# Nanobody variants against zebrafish putative fibroblast growth factor 1

The target is putative fibroblast growth factor 1 from Danio rerio.

Target sequence: MTEADIAVKSSPRDYKKLTRLYCMNGGFHLQILADGTVAGAADENTYSILRIKATSPGVVVIEGSETGLYLSMNEHGKLYASSLVTDESYFLEKMEENHYNTYQSQKYGENWYVGIKKNGKMKRGPRTHIGQKAIFFLPRQVEQEED

Starting nanobody, numbered sequentially along the chain: EVQLVESGGGLVQPGGSLRLSCAASGRTISTFHMAWYRQAPGKGRELVAGINTEGRTFYADSVKGRFTISRDNAKNTLYLQMNSLRPEDTAVYYCVAGNQGGGSGAGSGGRAEVYWGQGTLVTVSS

Here is the predicted structure of the unmutated complex.
């Protein structure tokens, strides 16, 4: 069973669930590259198109739509992407008072957030905290082209 | 390239046990995240259990306490011990191997890999 098989079963509404995550800090979009690299993208490319799926209330898995890879954070707070969902692939999604979302590692907690630095590289979880612009993301819905 | 062959499925009564095996060939499984997925009739695939390259395990809530994933790197084999089986555990069970790829930079280089087995049917019925 391939990723394409899963996508083919999606309803037309599922196309409108595709999202870019625009970071407040520096205007980057979160991207997931085919080699598992996670970084900020300065433009709106296909690697910044994400599928964010809720697995339980407030908990999401974040998949790169182009690559089929799942955003993950390891025990050192480094963001990476994996071809399989693991227990490091779950994030607590919360809409904050400023109407941006934050994404916190479910496994490691302790305010370990997804964040993009001003130079477009990802922050390590332990170097994040709620006061930083780097951890705030605005979901921007992507309208897919006509089939 | 990795080939994965599942075995051990069958018919079992509620409350019973089964042990699934997944024999891998081509490459050692020690460098892959390994997992079991299942697909019940008319439903999508769901994660059941996983084990990372360091041996740390994780489970779907629906199987915690009843299922145990393990692997034997010397035999290049992944296992799923399924106890206290319920009718809702009826599904085709798939072995899968995945990783994060070889690169960490410009987005070129080694792609992340995923390999799936063909599945083994588990039926839990009285």
């Amino acid at each position: 069973m391939t990723e394409a098989d899963i996508a083919v079963k999606s309803s037309p509404r599922d196309y409108k669930k595709l999202t870019r995550l625009y970071c407040m800090n520096g205007g980057f979009h979160l991207q997931i590259l085919a080699d598992g690299t996670v970084a900020g993208a300065a433009d709106e490319n296909t690697y910044s198109i994400l599928r964010i799926k809720a697995t339980s209330p407030g908990v999401v898995v974040i998949e790169g739509s182009e690559t089929g890879l799942y955003l993950s954070m390891n025990e050192h707070g480094k963001l990476y992407a994996s071809s399989l969902v693991t227990d490091e692939s779950y994030f607590l999604e919360k809409m904050e008072e400023n109407h941006y979302n934050t994404y916190q590692s479910q496994k490691y907690g302790e305010n370990w957030y997804v964040g993009i630095k001003k130079n477009g590289k990802m922050k390590r979880g332990p170097r994040t905290h709620i006061g930083q612009k780097a951890i705030f993301f605005l979901p921007r819905q992507v309208e897919q082209e006509e089939d | 390239e990795v080939q994965l062959v599942e075995s051990g499925g069958g018919l079992v009564q509620p409350g019973g046990s089964l042990r699934l095996s997944c024999a891998a060939s081509g490459r050692t499984i020690s460098t892959f995240h390994m997992a079991w997925y299942r697909q019940a009739p008319g439903k999508g695939r769901e994660l059941v259990a996983g084990i990372n390259t360091e041996g740390r395990t994780f489970y779907a809530d629906s199987v915690k306490g009843r299922f145990t994933i393990s692997r034997d790197n010397a035999k290049n084999t992944l296992y799923l011990q399924m106890n206290s089986l319920r009718p809702e555990d009826t599904a085709v069970y798939y072995c899968v191997a995945g990783n994060q790829g070889g690169g960490s930079g410009a987005g070129s280089g080694g792609r992340a890999e995923v390999y799936w087995g063909q599945g083994t049917l588990v039926t839990v019925s009285s």

All structures and binding outcomes here are computed predictions rather than measurements.

## 1. What does Ala106Ser do in the binder's CDR3?

Prediction: The swap is computed to be neutral, so the starting design remains the incumbent, the best so far. Neither side chain makes a steady target contact. Nearby, binder Gly102 gains a backbone hydrogen bond with target Asp35 and binder Ser104 meets target Tyr80, without evident benefit.

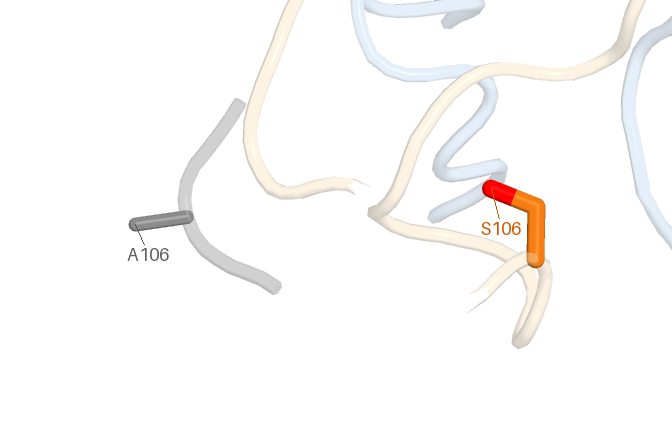
Ala106Ser, with the old binder overlaid on the new pose, shows the old side chain in gray and the new in orange; target residues, otherwise blue, are too distant to draw. Dashes in these pictures mark polar contacts in a single prediction; the text follows the consensus of the predictions, so the two can differ.

## 2. How do Phe58Arg, Asn99Tyr and Arg111Val fare together?

Prediction: They are predicted to weaken binding greatly. In the incumbent, Phe58 rests on target Thr86 and Asp87, Asn99 hydrogen-bonds through its backbone to target Ser83, and Arg111 lies against target Ala34. The variant cannot be placed reliably, and no single swap can be blamed.

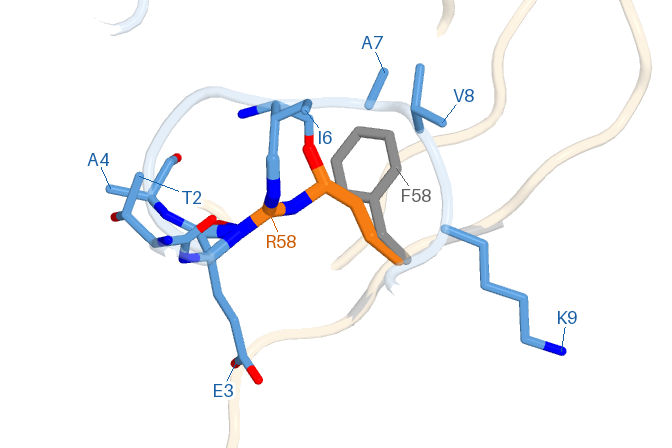
Phe58Arg, with the old binder overlaid on the new pose, near target residues including Glu3, Ile6 and Ala7.

## 3. What follows from His33Leu, Gly101Leu and Gly107Ser?

Prediction: The set is computed to be strongly unfavorable. Beforehand, His33 in CDR1 only grazes target Leu84 and Thr86, while both CDR3 glycines brush target Asp35. With no dependable pose afterward, the contacts do not explain the result.

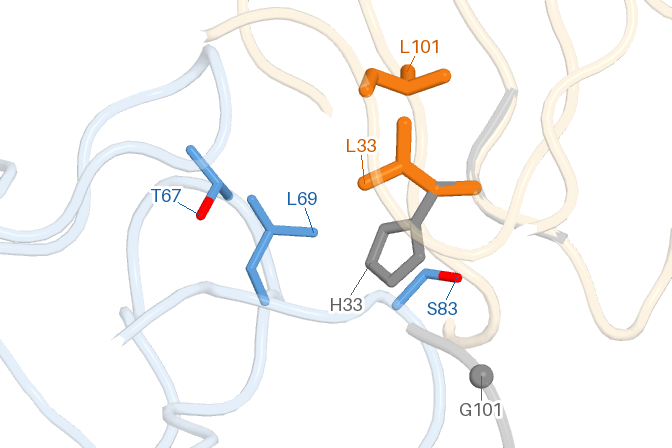
His33Leu and Gly101Leu, with the old binder overlaid on the new pose, beside target Thr67, Leu69 and Ser83.

## 4. What about Arg56Lys, Gly101Ala and Ser104Asp?

Prediction: Binding is predicted to weaken sharply, and the pose becomes uncertain. The incumbent's Arg56 forms salt bridges with target Asp87 and Glu88, while its Gly101 and Ser104 skim target Asp35. Lysine may not reproduce arginine's bridges, and the new aspartate may repel Asp35, but neither effect is isolated.

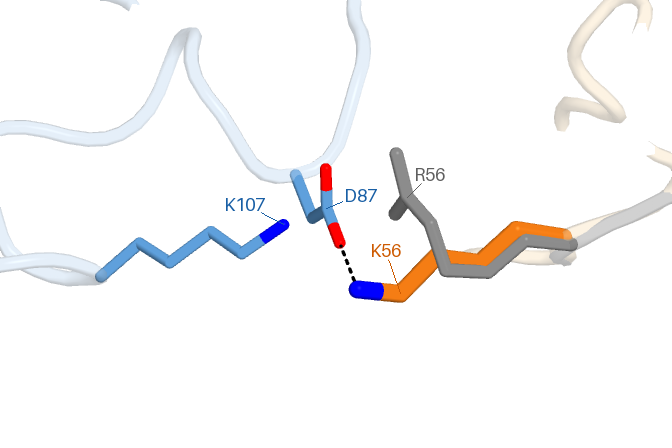
Arg56Lys, with the old binder overlaid on the new pose, beside target Asp87 and Lys107.

## 5. What does Phe58Tyr do alone?

Prediction: This CDR2 swap is computed to be unfavorable. Phenylalanine lies against target Thr86 and Asp87; tyrosine keeps Asp87 but trades Thr86 for packing and a hydrogen bond with target Tyr90. The binder's framework also gains contacts near the target's N-terminus. Leaving Thr86 may cost more than these additions return.

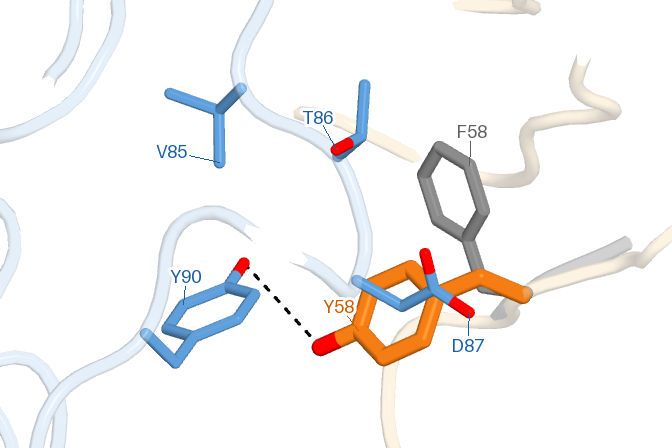
Phe58Tyr with target Val85, Thr86, Asp87 and Tyr90.

## 6. How does Glu54His affect binding?

Prediction: It is predicted to weaken binding. Glu54 in CDR2 sits near the like-charged target Glu75, and histidine removes that pairing without forming a steady contact. However, binder Arg56 loses its salt bridge with target Glu88, and binder Glu46 approaches the acidic target Glu3, which may outweigh the relief.

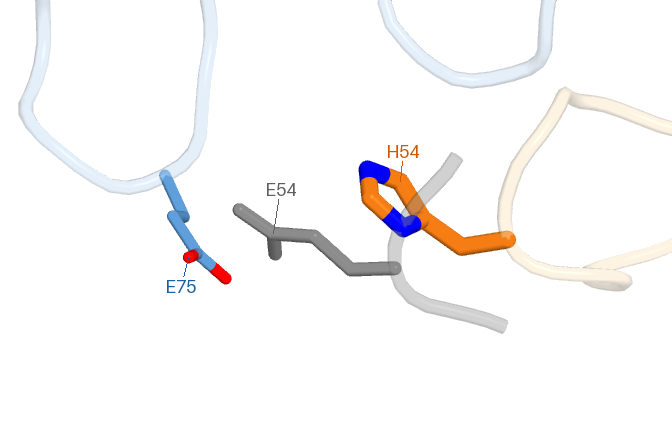
Glu54His with target Glu75.

## 7. What happens with Phe58Tyr, Gly101Leu and Gly107Ser?

Prediction: Computed binding is about unchanged, and the incumbent stays. Where Gly101 only brushed target Asp35, Leu101 settles against target Asp35, Gly36 and Leu69 and forms a backbone hydrogen bond with target Ala81. Binder Tyr58 keeps phenylalanine's partners, and Ser107 has no steady partner. The pose shifts and binder Ala112 loses its backbone bond with target Ala34, so gains and losses may cancel.

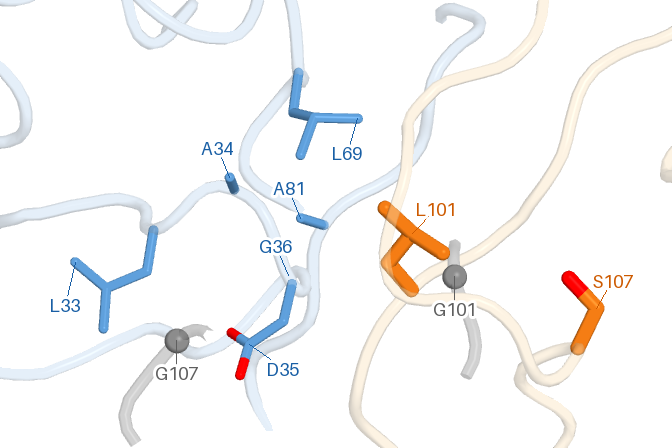
Gly101Leu and Gly107Ser with target residues including Asp35, Gly36, Leu69 and Ala81.

## 8. How do Arg56Ala, Gln100Trp and Gly103His fare?

Prediction: Together they are computed to be highly unfavorable, with no trustworthy pose. Alanine cannot make Arg56's salt bridges to target Asp87 and Glu88. Bulky rings also replace Gln100, which lies against target Tyr80, and Gly103, which grazes target Asp35 and Thr37. Lost charge or crowding could be responsible.

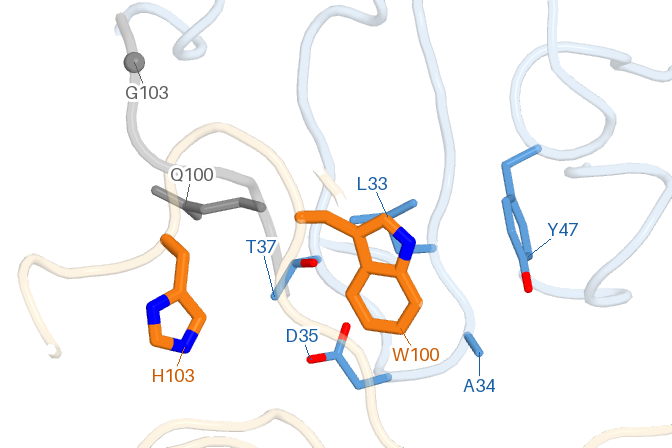
Gln100Trp and Gly103His, with the old binder overlaid on the new pose, near target residues including Asp35, Thr37 and Tyr47.

## 9. What do Asn99Met, Gly103Asn and Arg111Tyr do to the design?

Prediction: These CDR3 swaps are predicted to weaken binding severely. The original residues bond to target Ser83, skim target Asp35 and Thr37, and rest on target Ala34, respectively. The variant's placement is too uncertain to show which change matters.

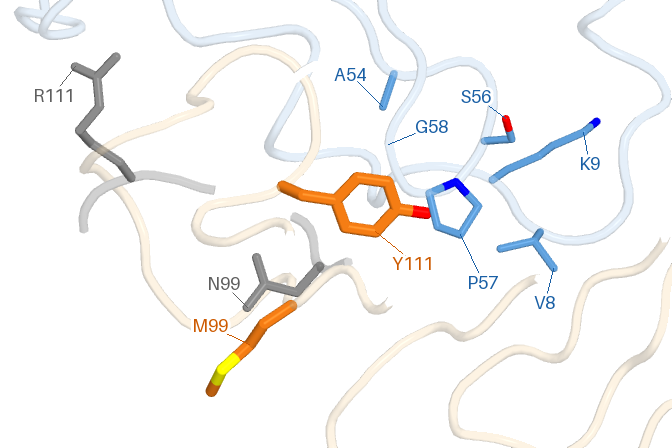
Arg111Tyr and Asn99Met, with the old binder overlaid on the new pose, near target residues including Val8, Lys9 and Pro57.

## 10. What comes of Phe32Tyr, His33Lys and Phe58Tyr?

Prediction: The variant is computed to be very unfavorable and has no reliable pose. In the incumbent, Phe32 lacks a steady contact, His33 grazes target Leu84 and Thr86, and Phe58 covers target Thr86 and Asp87. A charged lysine may suit the Leu84 surface poorly, though it is not tested alone.

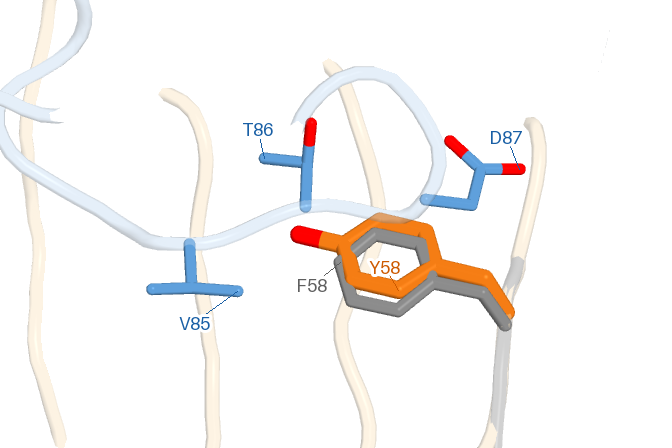
Phe58Tyr with target Val85, Thr86 and Asp87.

## 11. What if Phe58Tyr comes with Gly103Asp and Gly107Trp?

Prediction: The combination is predicted to weaken binding. In place of glycines that hardly reach the target, Asp103 forms a salt bridge with target Lys78, and Trp107 covers target Asp35, Gly36 and Leu69, hydrogen-bonding to the Asp35 backbone. Binder Tyr58 retains phenylalanine's partners. The pose shifts and binder Ala112 loses its bond with target Ala34, but variant 7 shares that loss, so the contacts do not fully explain the outcome.

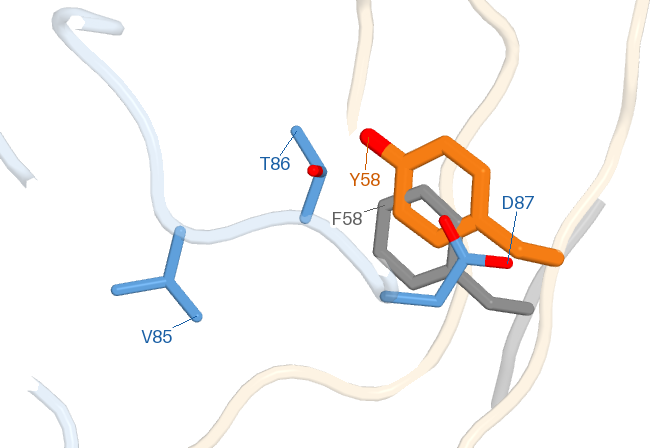
Phe58Tyr beside target Val85, Thr86 and Asp87.

## 12. What about Asn52Tyr, Gly101Leu and Ala106Ser?

Prediction: They are predicted to strengthen binding, and all three enter the new incumbent. Asn52 in CDR2 has no steady contact, whereas the longer Tyr52 lies against target Thr86 and Glu88 and hydrogen-bonds to Thr86, Asp87 and the Glu88 backbone. Leu101 again covers target Asp35, Gly36 and Leu69 and bonds to target Ala81, while Ser106 stays unengaged.

As the pose shifts, binder Asn99 adds a hydrogen bond to target Ser83, and binder Val114 meets target Ser83 and Leu84. The binder gives up Arg56's bridge to target Asp87 and Ala112's bond to target Ala34. Since the other two swaps appear in neutral variants, Tyr52 plausibly matters, perhaps jointly with Leu101.

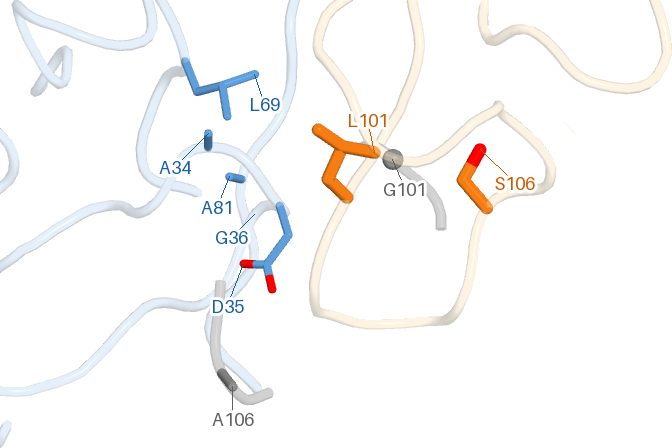
Gly101Leu and Ala106Ser with target Ala34, Asp35, Gly36, Leu69 and Ala81.

## 13. How do Phe58Tyr, Gly107Ser and Gly110Pro fare?

Prediction: The set is computed to be favorable and is carried forward. Tyr58 keeps the packing against target Thr86 and Asp87, position 107 remains unengaged, and Pro110 grazes target Ala34 and Asp35 as glycine did. Elsewhere, binder His33 settles onto target Thr86 and binder Gln100 onto target Ser82. Proline may stiffen CDR3 usefully, but no swap is isolated.

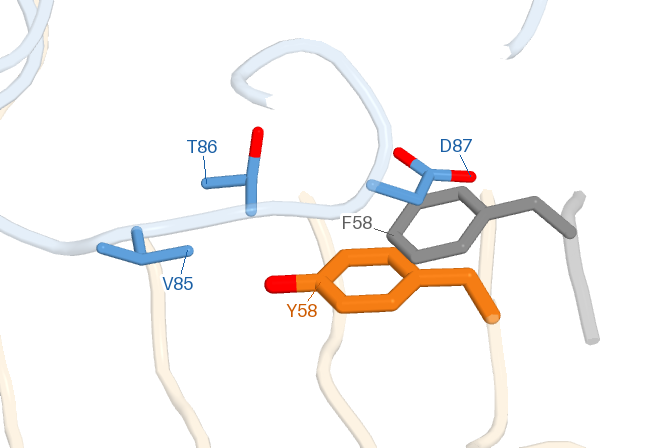
Phe58Tyr alongside target Val85, Thr86 and Asp87.

## 14. What does Leu101Ala do?

Prediction: This swap is predicted to weaken binding greatly, so leucine stays. Alanine keeps the backbone bond with target Ala81 but loses the packing against target Asp35, Gly36 and Leu69. The pose shifts, binder Asn99 loses its bond to the target Ser83 backbone, and binder Ala112 leaves target Leu69. Leucine's nonpolar bulk therefore seems to anchor the surrounding loop.

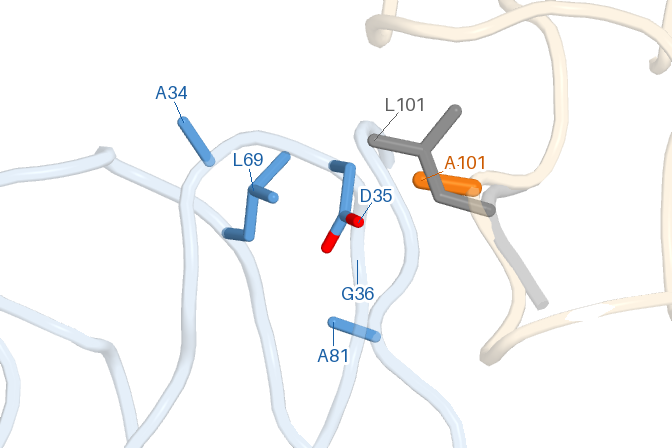
Leu101Ala with target Ala34, Asp35, Gly36, Leu69 and Ala81.

## 15. What follows from Tyr58Trp, Gln100Trp and Arg111Trp?

Prediction: The tryptophans are computed to be strongly unfavorable as a group. In the incumbent, Tyr58 rests on target Thr86 and Asp87, Gln100 meets target Tyr80 and Ser82, and Arg111 skims target Ala34. The larger rings may not fit, though there is no dependable pose to confirm this.

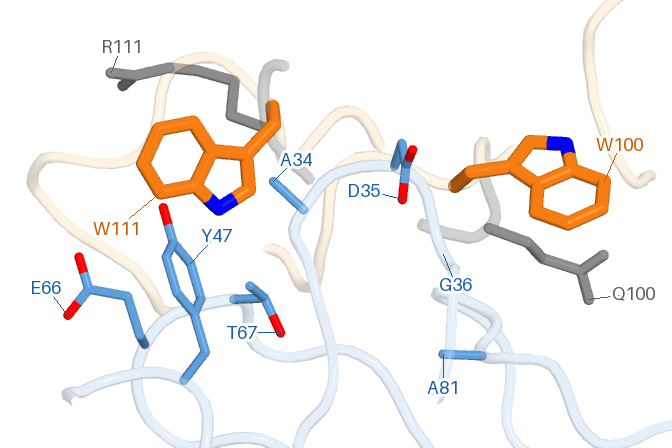
Gln100Trp and Arg111Trp, with the old binder overlaid on the new pose, near target residues including Ala34, Asp35 and Tyr47.

## 16. What happens with Val96Leu, Gln100Ile and Gly102Val?

Prediction: Binding is predicted to weaken sharply, leaving the pose unresolved. Beforehand, Val96 touches target Leu84, Gln100 lies against target Tyr80 and Ser82, and the Gly102 backbone hydrogen-bonds to target Lys78. Branched side chains on both sides of binder Leu101 might distort the loop, or Leu96 might crowd its partner.

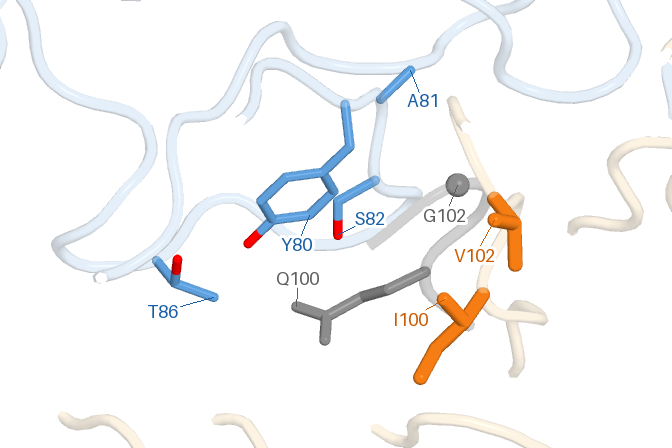
Gly102Val and Gln100Ile with target Tyr80, Ala81, Ser82 and Thr86.

## 17. What does His33Leu do alone?

Prediction: The swap is computed to be favorable and joins the incumbent. Histidine rests on target Thr86, while leucine also engages target Leu84, a nonpolar match that probably outweighs binder Gln100's lost contact with target Ser82. All the swaps of the strongly unfavorable variant 3 are now present, which suggests that their value depends on the rest of the binder.

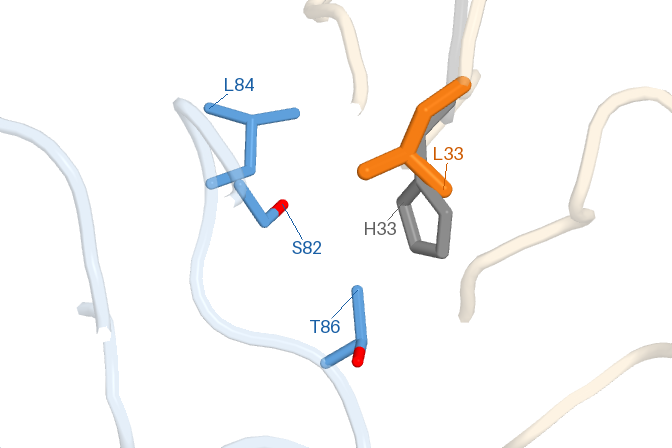
His33Leu with target Ser82, Leu84 and Thr86.

## Which design is best overall?

Variant 17 is, and it is predicted to bind far better than the starting design. It carries His33Leu, Asn52Tyr, Phe58Tyr, Gly101Leu, Ala106Ser, Gly107Ser and Gly110Pro.

Final sequence: EVQLVESGGGLVQPGGSLRLSCAASGRTISTFLMAWYRQAPGKGRELVAGIYTEGRTYYADSVKGRFTISRDNAKNTLYLQMNSLRPEDTAVYYCVAGNQLGGSGSSSGPRAEVYWGQGTLVTVSS

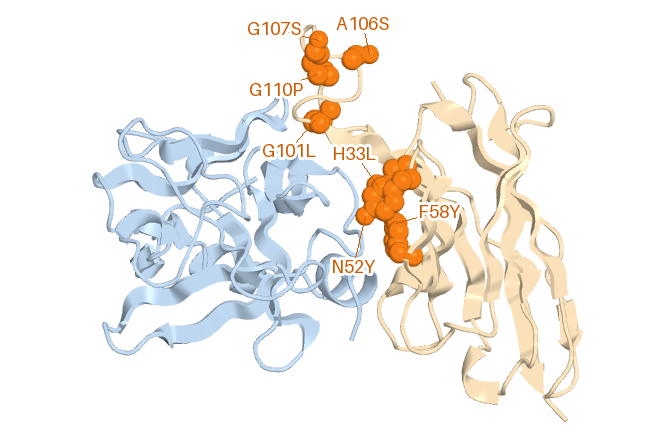
The whole final complex, with the target in pale blue, the binder in pale orange and the side chains that differ from the start as orange spheres.

## What does this target want from a binder?

The predictions favor leucine at two binder positions, each supported by a single swap: 101, against target Asp35, Gly36 and Leu69, and 33, against target Leu84 and Thr86.

Along the target loop from Thr86 to Glu88, they favor a binder with aromatic and hydrogen-bonding groups, supplied by Tyr52 and a ring at 58, where tyrosine's value depends on context. Positively charged binder Arg56 ends up paired with target Glu75 and Glu88. In CDR3, the favored design keeps polar Asn99 and Gln100 at target Ser83 and Tyr80, and compact nonpolar Val96 and Val114 at target Leu84.

The predictions disfavor shrinking binder Leu101 or replacing Glu54 with histidine. Every variant that alters binder position 56, 99, 100 or 111 is computed to be far worse, although always alongside other swaps, so these are best changed cautiously and one at a time.